A binder for this site on the bacterial mitomycin resistance protein had to suit two kinds of chemistry at once. The target's helices offered nonpolar surface, including two neighbouring tryptophans, while charged side chains and loops with hydrogen-bonding backbone lay close by. Every structure and every effect on binding described here was calculated, and none was measured.

The target sequence: MPVAKPESRRLQDLVSVGPAIEAAFHELGIFEVKALIGQDADRLFKRLCQQRRERIDICCRDVFAAAIAQAEDPELPEEARQWWWWSRRRKANQA

The starting design, a minibinder of 64 residues: SPLGNFYSKENLKLFREKFSEKEIKRFIEIFELESEEEAVRKYFFQAHAGSKKSLKEMIRLVLQ

Predicted starting complex, target first:
């Protein structure tokens, strides 16, 4: 009988997450995939902008959304793992 | 590492050197973008900030 599955993925194992995004997560105090569960992409993006005191491309927020979704659902369909899928959803909600 | 300022005259030039007019139109269509400026921003954001796997997928979609 299998026990509850431990999280085996590293942050850069998530689709859309590269070294620069991992560094951003580390700055936000997020060091593992499990820590993304329950996070809010807009809130994380706002905090990063405040901490770095610079303009950060909104696509960074879309990567955060993709990462959170993958952390919360290891079976997430491939299309929703790509940050540009979340970019389109964000734009649709703003229309 | 920079996560912003991906649109510039230099990046527009590099983008047009990398992609043909046909490929740029396809980029705009596939990603449902409003302009070439947006395509430049998204491409260079992906190239500098995104994962290698996602970069390959983006290019594959543009080139077929």
């Amino acid at each position: 009988m299998p026990v509850a599955k431990p999280e085996s993925r590293r942050l850069q194992d998530l689709v859309s997450v590269g070294p620069a995004i991992e560094a951003a997560f580390h700055e936000l105090g997020i060091f593992e995939v499990k820590a993304l569960i329950g996070q809010d992409a807009d809130r994380l993006f706002k905090r990063l902008c405040q901490q770095r005191r610079e303009r950060i491309d909104i696509c960074c927020r879309d990567v955060f959304a993709a990462a959170i979704a993958q952390a919360e659902d290891p079976e997430l369909p491939e299309e929703a793992r790509q940050w540009w899928w979340w970019s389109r959803r964000r734009k649709a909600n703003q229309a | 590492s920079p996560l912003g300022n991906f649109y510039s005259k230099e990046n527009l030039k590099l983008f047009r050197e990398k992609f043909s007019e046909k490929e740029i139109k396809r980029f705009i269509e596939i990603f449902e973008l409003e302009s070439e400026e947006e395509a430049v921003r998204k491409y260079f954001f992906q190239a500098h900030a995104g994962s290698k796997k996602s970069l390959k997928e983006m290019i594959r979609l543009v080139l077929q």

At the start, the binder's Phe45 lay against the target's Cys59, Cys60, Val63 and Trp83, and its Phe31 and Met58 met the target's Trp84. Binder Ser51 and Ser54 hydrogen-bonded to the backbone of target Ser16. Each variant was made from the best design so far and compared with it, and every swap was in the binder.

The first variant, with tryptophan in place of Leu3 and isoleucine in place of Ser51, was predicted to weaken binding. Leu3, in the opening loop, had rested on the target's Arg52 and Ile56; tryptophan left Arg52 and reached Ala20, Ile21 and Cys60. Isoleucine still touched target Ser16 but had no hydroxyl to bond with its backbone. That loss may have outweighed the wider packing, though the swaps were not tested separately.

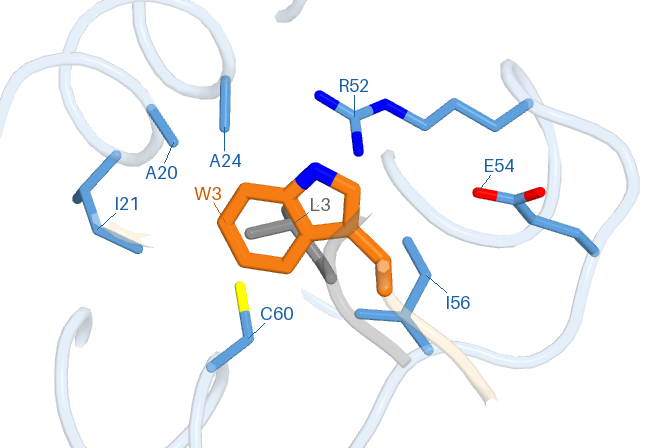
Tryptophan (orange) in place of Leu3 (gray), with target residues in blue, including Ala20, Ile21, Arg52, Ile56 and Cys60. In every panel, a dashed line is a polar contact in that particular model; a bond that most other predictions lack is treated as absent in the text.

With glutamate in place of Lys9, computed binding went up, and this became the best design so far. Neither side chain, in the first helix, made steady contact with the target. The charge reversal may have acted at a distance or within the binder, but the contacts offered no explanation.

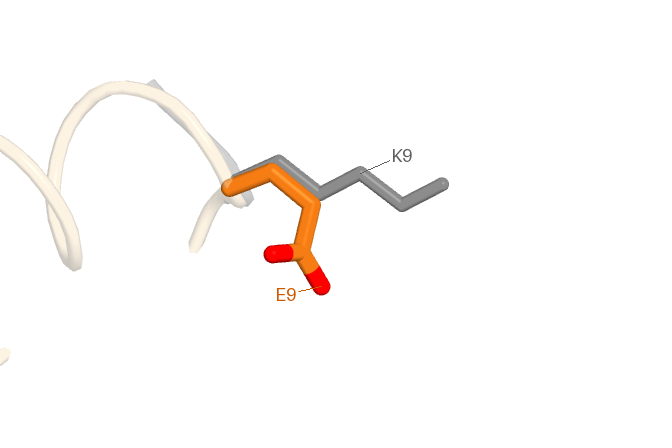
Glutamate in place of Lys9, with no target residue near enough to draw.

Asparagine in place of Ser54 was predicted to weaken binding greatly. Serine, in the fourth helix, had hydrogen-bonded to the target's Gln82 and to the backbone of Ser16, while lying against Trp84. Asparagine kept all these partners, but its bond to Ser16 was no longer to the backbone. A small hydroxyl probably fitted this spot better than a longer amide.

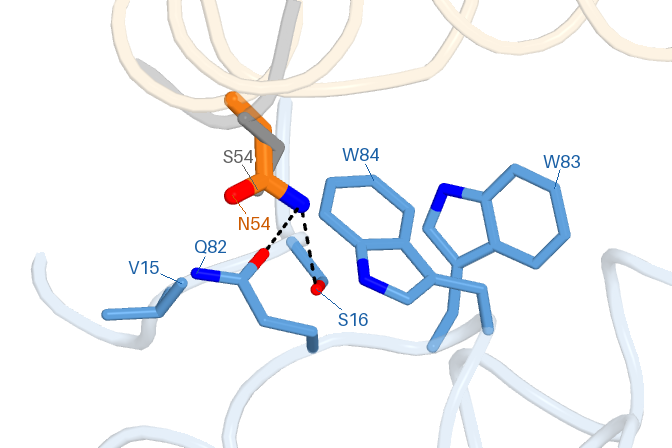
Asparagine in place of Ser54, beside target Ser16, Gln82 and Trp84.

Isoleucine in place of Gln46 proved superior by the score and was carried forward alongside Glu9. In the third helix, glutamine had hydrogen-bonded to target Trp83, whereas isoleucine packed against both Trp83 and Cys59. Elsewhere, binder Glu32 formed a salt bridge with target Arg88. The hydrogen bond was evidently dispensable, and this greasy patch may have preferred a nonpolar neighbour.

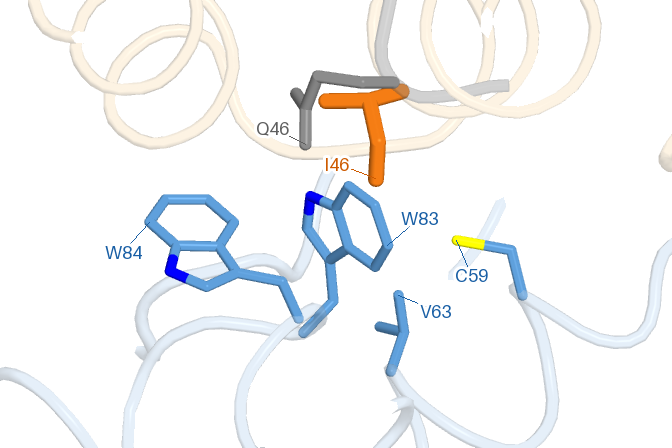
Isoleucine in place of Gln46, near target Cys59, Val63, Trp83 and Trp84.

Computed binding went down with proline in place of Glu21 and asparagine in place of His48. Position 21, in the second helix, had no lasting target contact in either form, and both residues at 48 only grazed target Ala20. The contacts did not account for the decline, and either swap could have caused it.

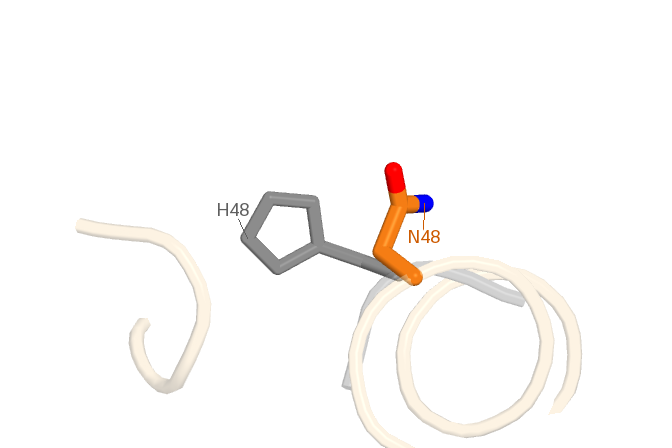
Asparagine in place of His48, with no target residue within drawing range.

Valine in place of Leu33 was far inferior by the score. Both residues, in the loop before the third helix, merely brushed target Lys91, so the interface gave no clear reason. Perhaps the shorter, branched valine supported the binder's own fold less well.

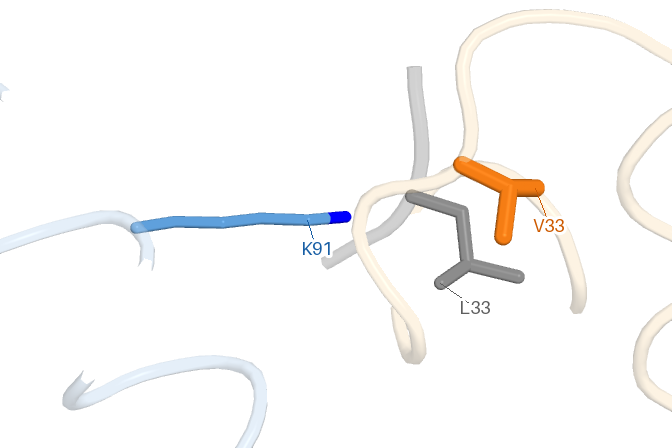
Valine in place of Leu33, shown with target Lys91.

Glutamate in place of His48 sent computed binding sharply down. Like histidine, it hardly touched target Ala20, but nearby a backbone hydrogen bond between binder Ser51 and target Ser16 disappeared. Since both variants that replaced His48 had fared worse, this residue may have helped to shape the end of the third helix and the loop beyond.

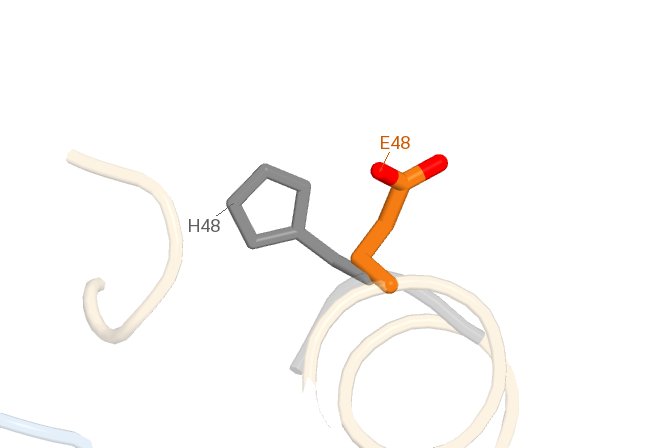
Glutamate in place of His48, with no target residue close enough to appear.

A variant with tryptophan in place of Phe45 and glutamate in place of Leu61 was predicted to weaken binding substantially. Tryptophan retained the phenylalanine's contacts with target Ile21, Asp57, Cys59 and Cys60, and added Val63. Glutamate, in the fourth helix, largely gave up the leucine's packing on target Trp84, and binder Ser54 lost its bond to the Ser16 backbone. An oversized ring or a charge beside Trp84 could each have been responsible.

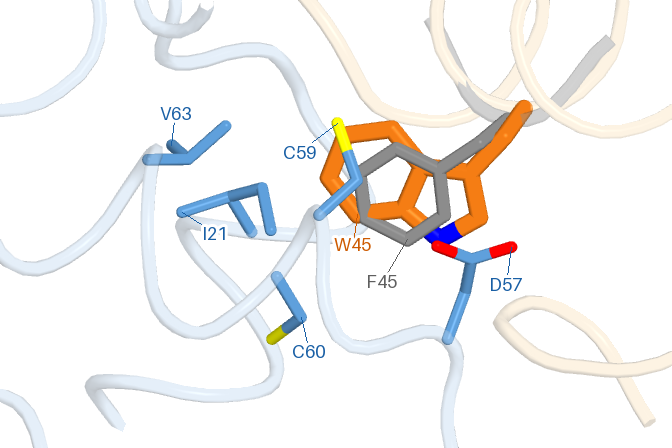
Tryptophan in place of Phe45, among target Ile21, Asp57, Cys59, Cys60 and Val63.

Phenylalanine in place of Leu3, together with serine in place of Ala49, came out inferior by the score. The ring spread onto target Ala20, Ile21, Ala24 and Cys60, but the backbone hydrogen bond from position 3 to target Asp57 was gone. Serine, at the end of the third helix, lost the alanine's backbone bond to target Gly18 and its snug contact with Ile21. Again, broader packing came with lost backbone bonds, though neither swap could be blamed alone.

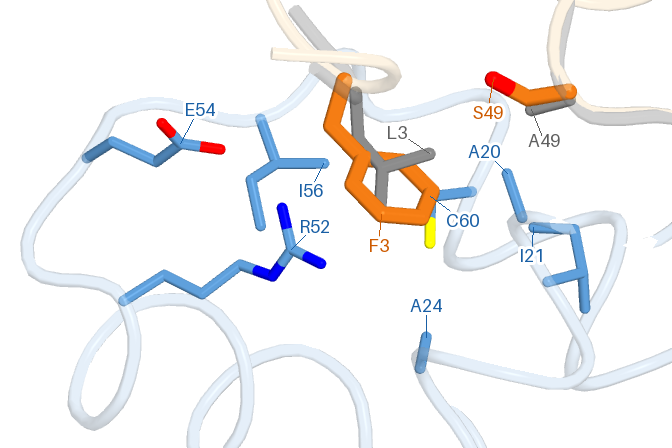
Phenylalanine in place of Leu3 and serine in place of Ala49, with target Ala20, Ile21, Ala24, Ile56 and Cys60.

Computed binding dropped steeply with glutamine in place of Gly50. This loop glycine had skimmed the target from Ser16 to Pro19. Glutamine packed on Ser16, but binder Phe45 lost contact with target Asp57, and Ile46 with Cys59. The turn probably needed glycine's backbone freedom or its lack of bulk.

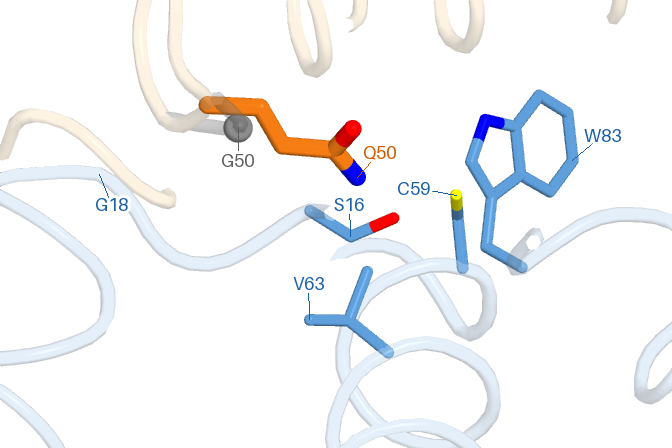
Glutamine in place of Gly50, with target Ser16, Gly18, Cys59, Val63 and Trp83.

Proline in place of Arg41 was predicted to weaken binding by a wide margin. Arginine was only just touching target Asp57 in this design, as was proline, yet binder Leu3 slipped off target Ile56 and Glu32 packed less against Arg88. Proline lacks the backbone hydrogen that a helix relies on, so it likely distorted the third helix.

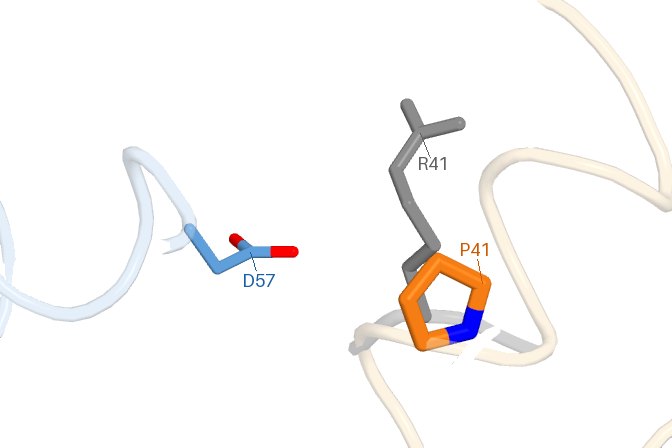
Proline in place of Arg41, next to target Asp57.

Lysine in place of Glu38 left computed binding about level and was not kept. The glutamate, in the third helix, had formed a salt bridge with target Lys91, while lysine found no steady partner. Binder Glu34 paired with Lys91 instead, which may have compensated.

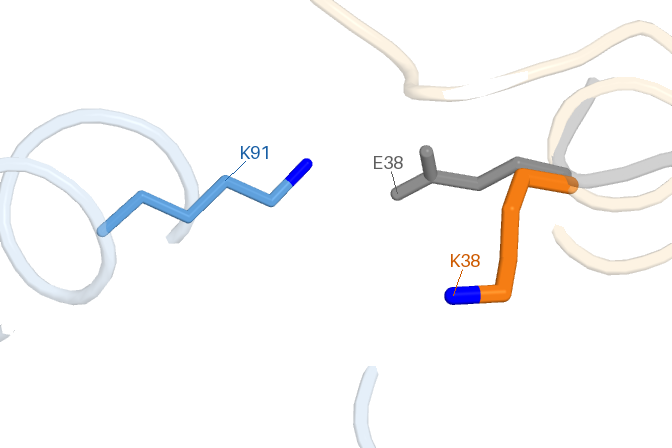
Lysine in place of Glu38, shown with target Lys91.

Valine in place of Phe45 scored as greatly inferior. It still reached target Asp57 and Cys59 but fell short of Ile21 and Cys60. Although nonpolar, valine was probably too small to fill the space that the ring had occupied.

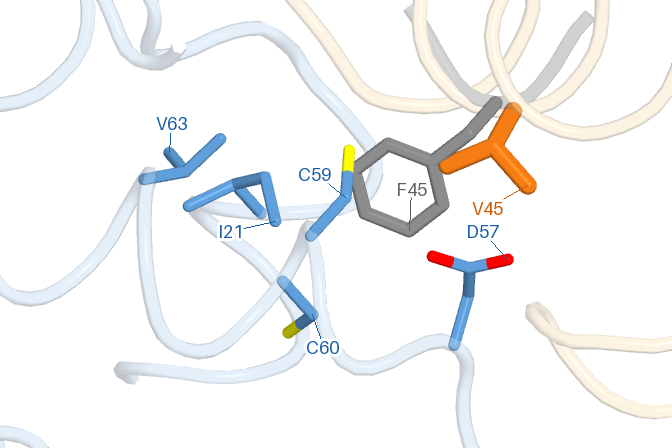
Valine in place of Phe45, facing target Ile21, Asp57, Cys59, Cys60 and Val63.

Valine in place of Lys42, combined with alanine in place of Ile46, was predicted to strengthen binding, and both swaps joined the best design so far. Lysine, in the third helix, had formed a salt bridge with target Asp57 and lain against Cys59 and Trp83; valine kept only Trp83, which alanine scarcely touched. Meanwhile, binder Phe6 and Arg41 settled onto Asp57, and Phe45 exchanged target Ile21 for Val63. Smaller side chains may have let the helix seat differently, enough to offset backbone bonds lost at binder Ala49 and Ser51. The credit belonged to the pair.

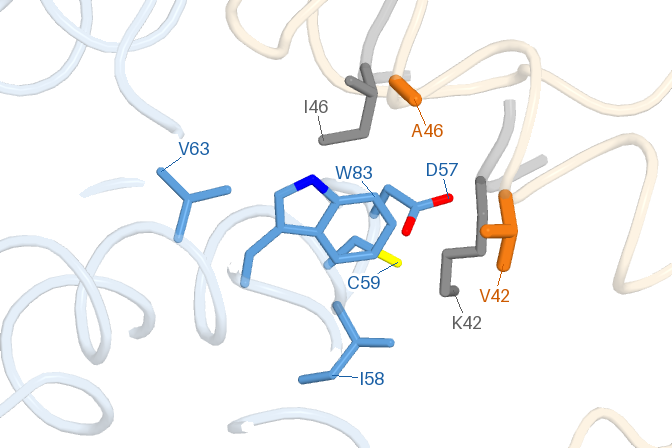
Valine in place of Lys42 and alanine in place of Ile46, near target Asp57, Cys59 and Trp83.

With histidine in place of Glu57, computed binding hardly moved, so glutamate stayed. Both side chains, in the fourth helix, leaned on target Trp84, and histidine also reached Gln82. The added contact apparently counted for little.

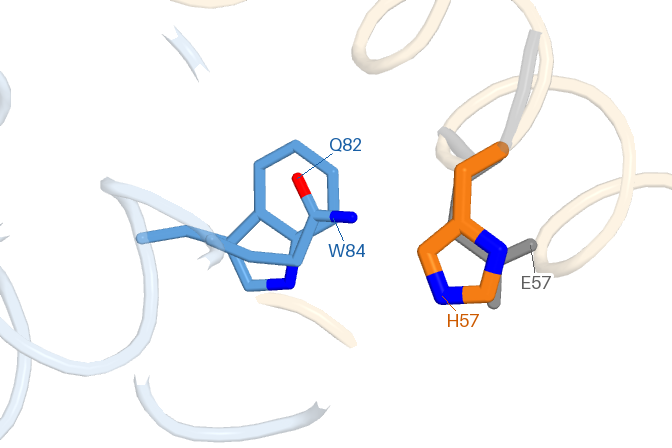
Histidine in place of Glu57, beside target Gln82 and Trp84.

Aspartate in place of Glu57 was roughly equal by the score and was not adopted. The shorter acid left target Trp84, hydrogen-bonded to Gln82 and came near the like charge of Glu78, while binder Lys53 gained a salt bridge with Glu78. These effects may have cancelled, or the position may simply have been tolerant.

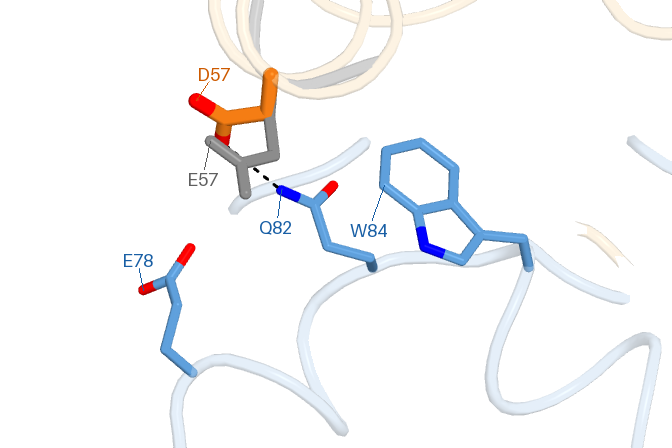
Aspartate in place of Glu57, with target Glu78, Gln82 and Trp84.

The best design overall carried Glu9, Val42 and Ala46. It was predicted to bind far better than the starting design, and its interface was modelled with confidence.

The final sequence: SPLGNFYSEENLKLFREKFSEKEIKRFIEIFELESEEEAVRVYFFAAHAGSKKSLKEMIRLVLQ

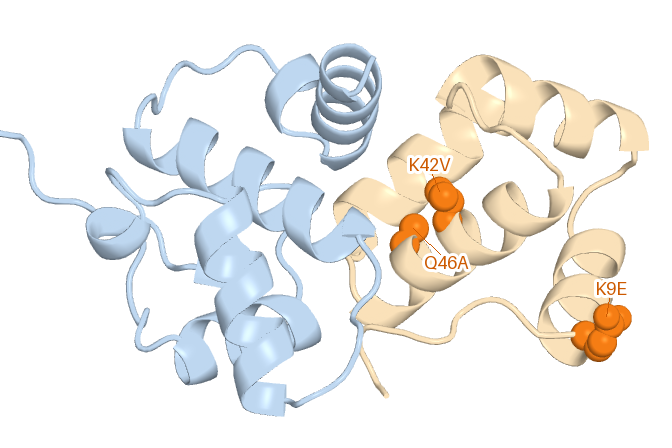
The whole final complex, with the target pale blue, the binder pale orange and the side chains that differ from the start as orange spheres.

Taken together, the predictions favored nonpolar cover for the target's Cys59, Cys60, Val63, Trp83 and Trp84. On the binder, that meant phenylalanine at 45, small nonpolar residues as a pair at 42 and 46, and Phe31, Met58 and Leu61 against Trp84. They also favored serines at 51 and 54 to bond with the backbone of target Ser16, glycine at 50, and leucine at 3, whose backbone paired with target Asp57.

In the final model, binder Glu32, Glu38 and Arg41 formed salt bridges with target Arg88, Lys91 and Asp57, respectively, though positions 38 and 57 of the binder tolerated the swaps tried. Glu9, Leu33 and His48 were preferred despite little direct contact. The predictions argued against valine at 45, bulkier residues at 50 or 54, and proline at 41. They gave no support to larger rings at 3 or 45, although those were tested only alongside other swaps.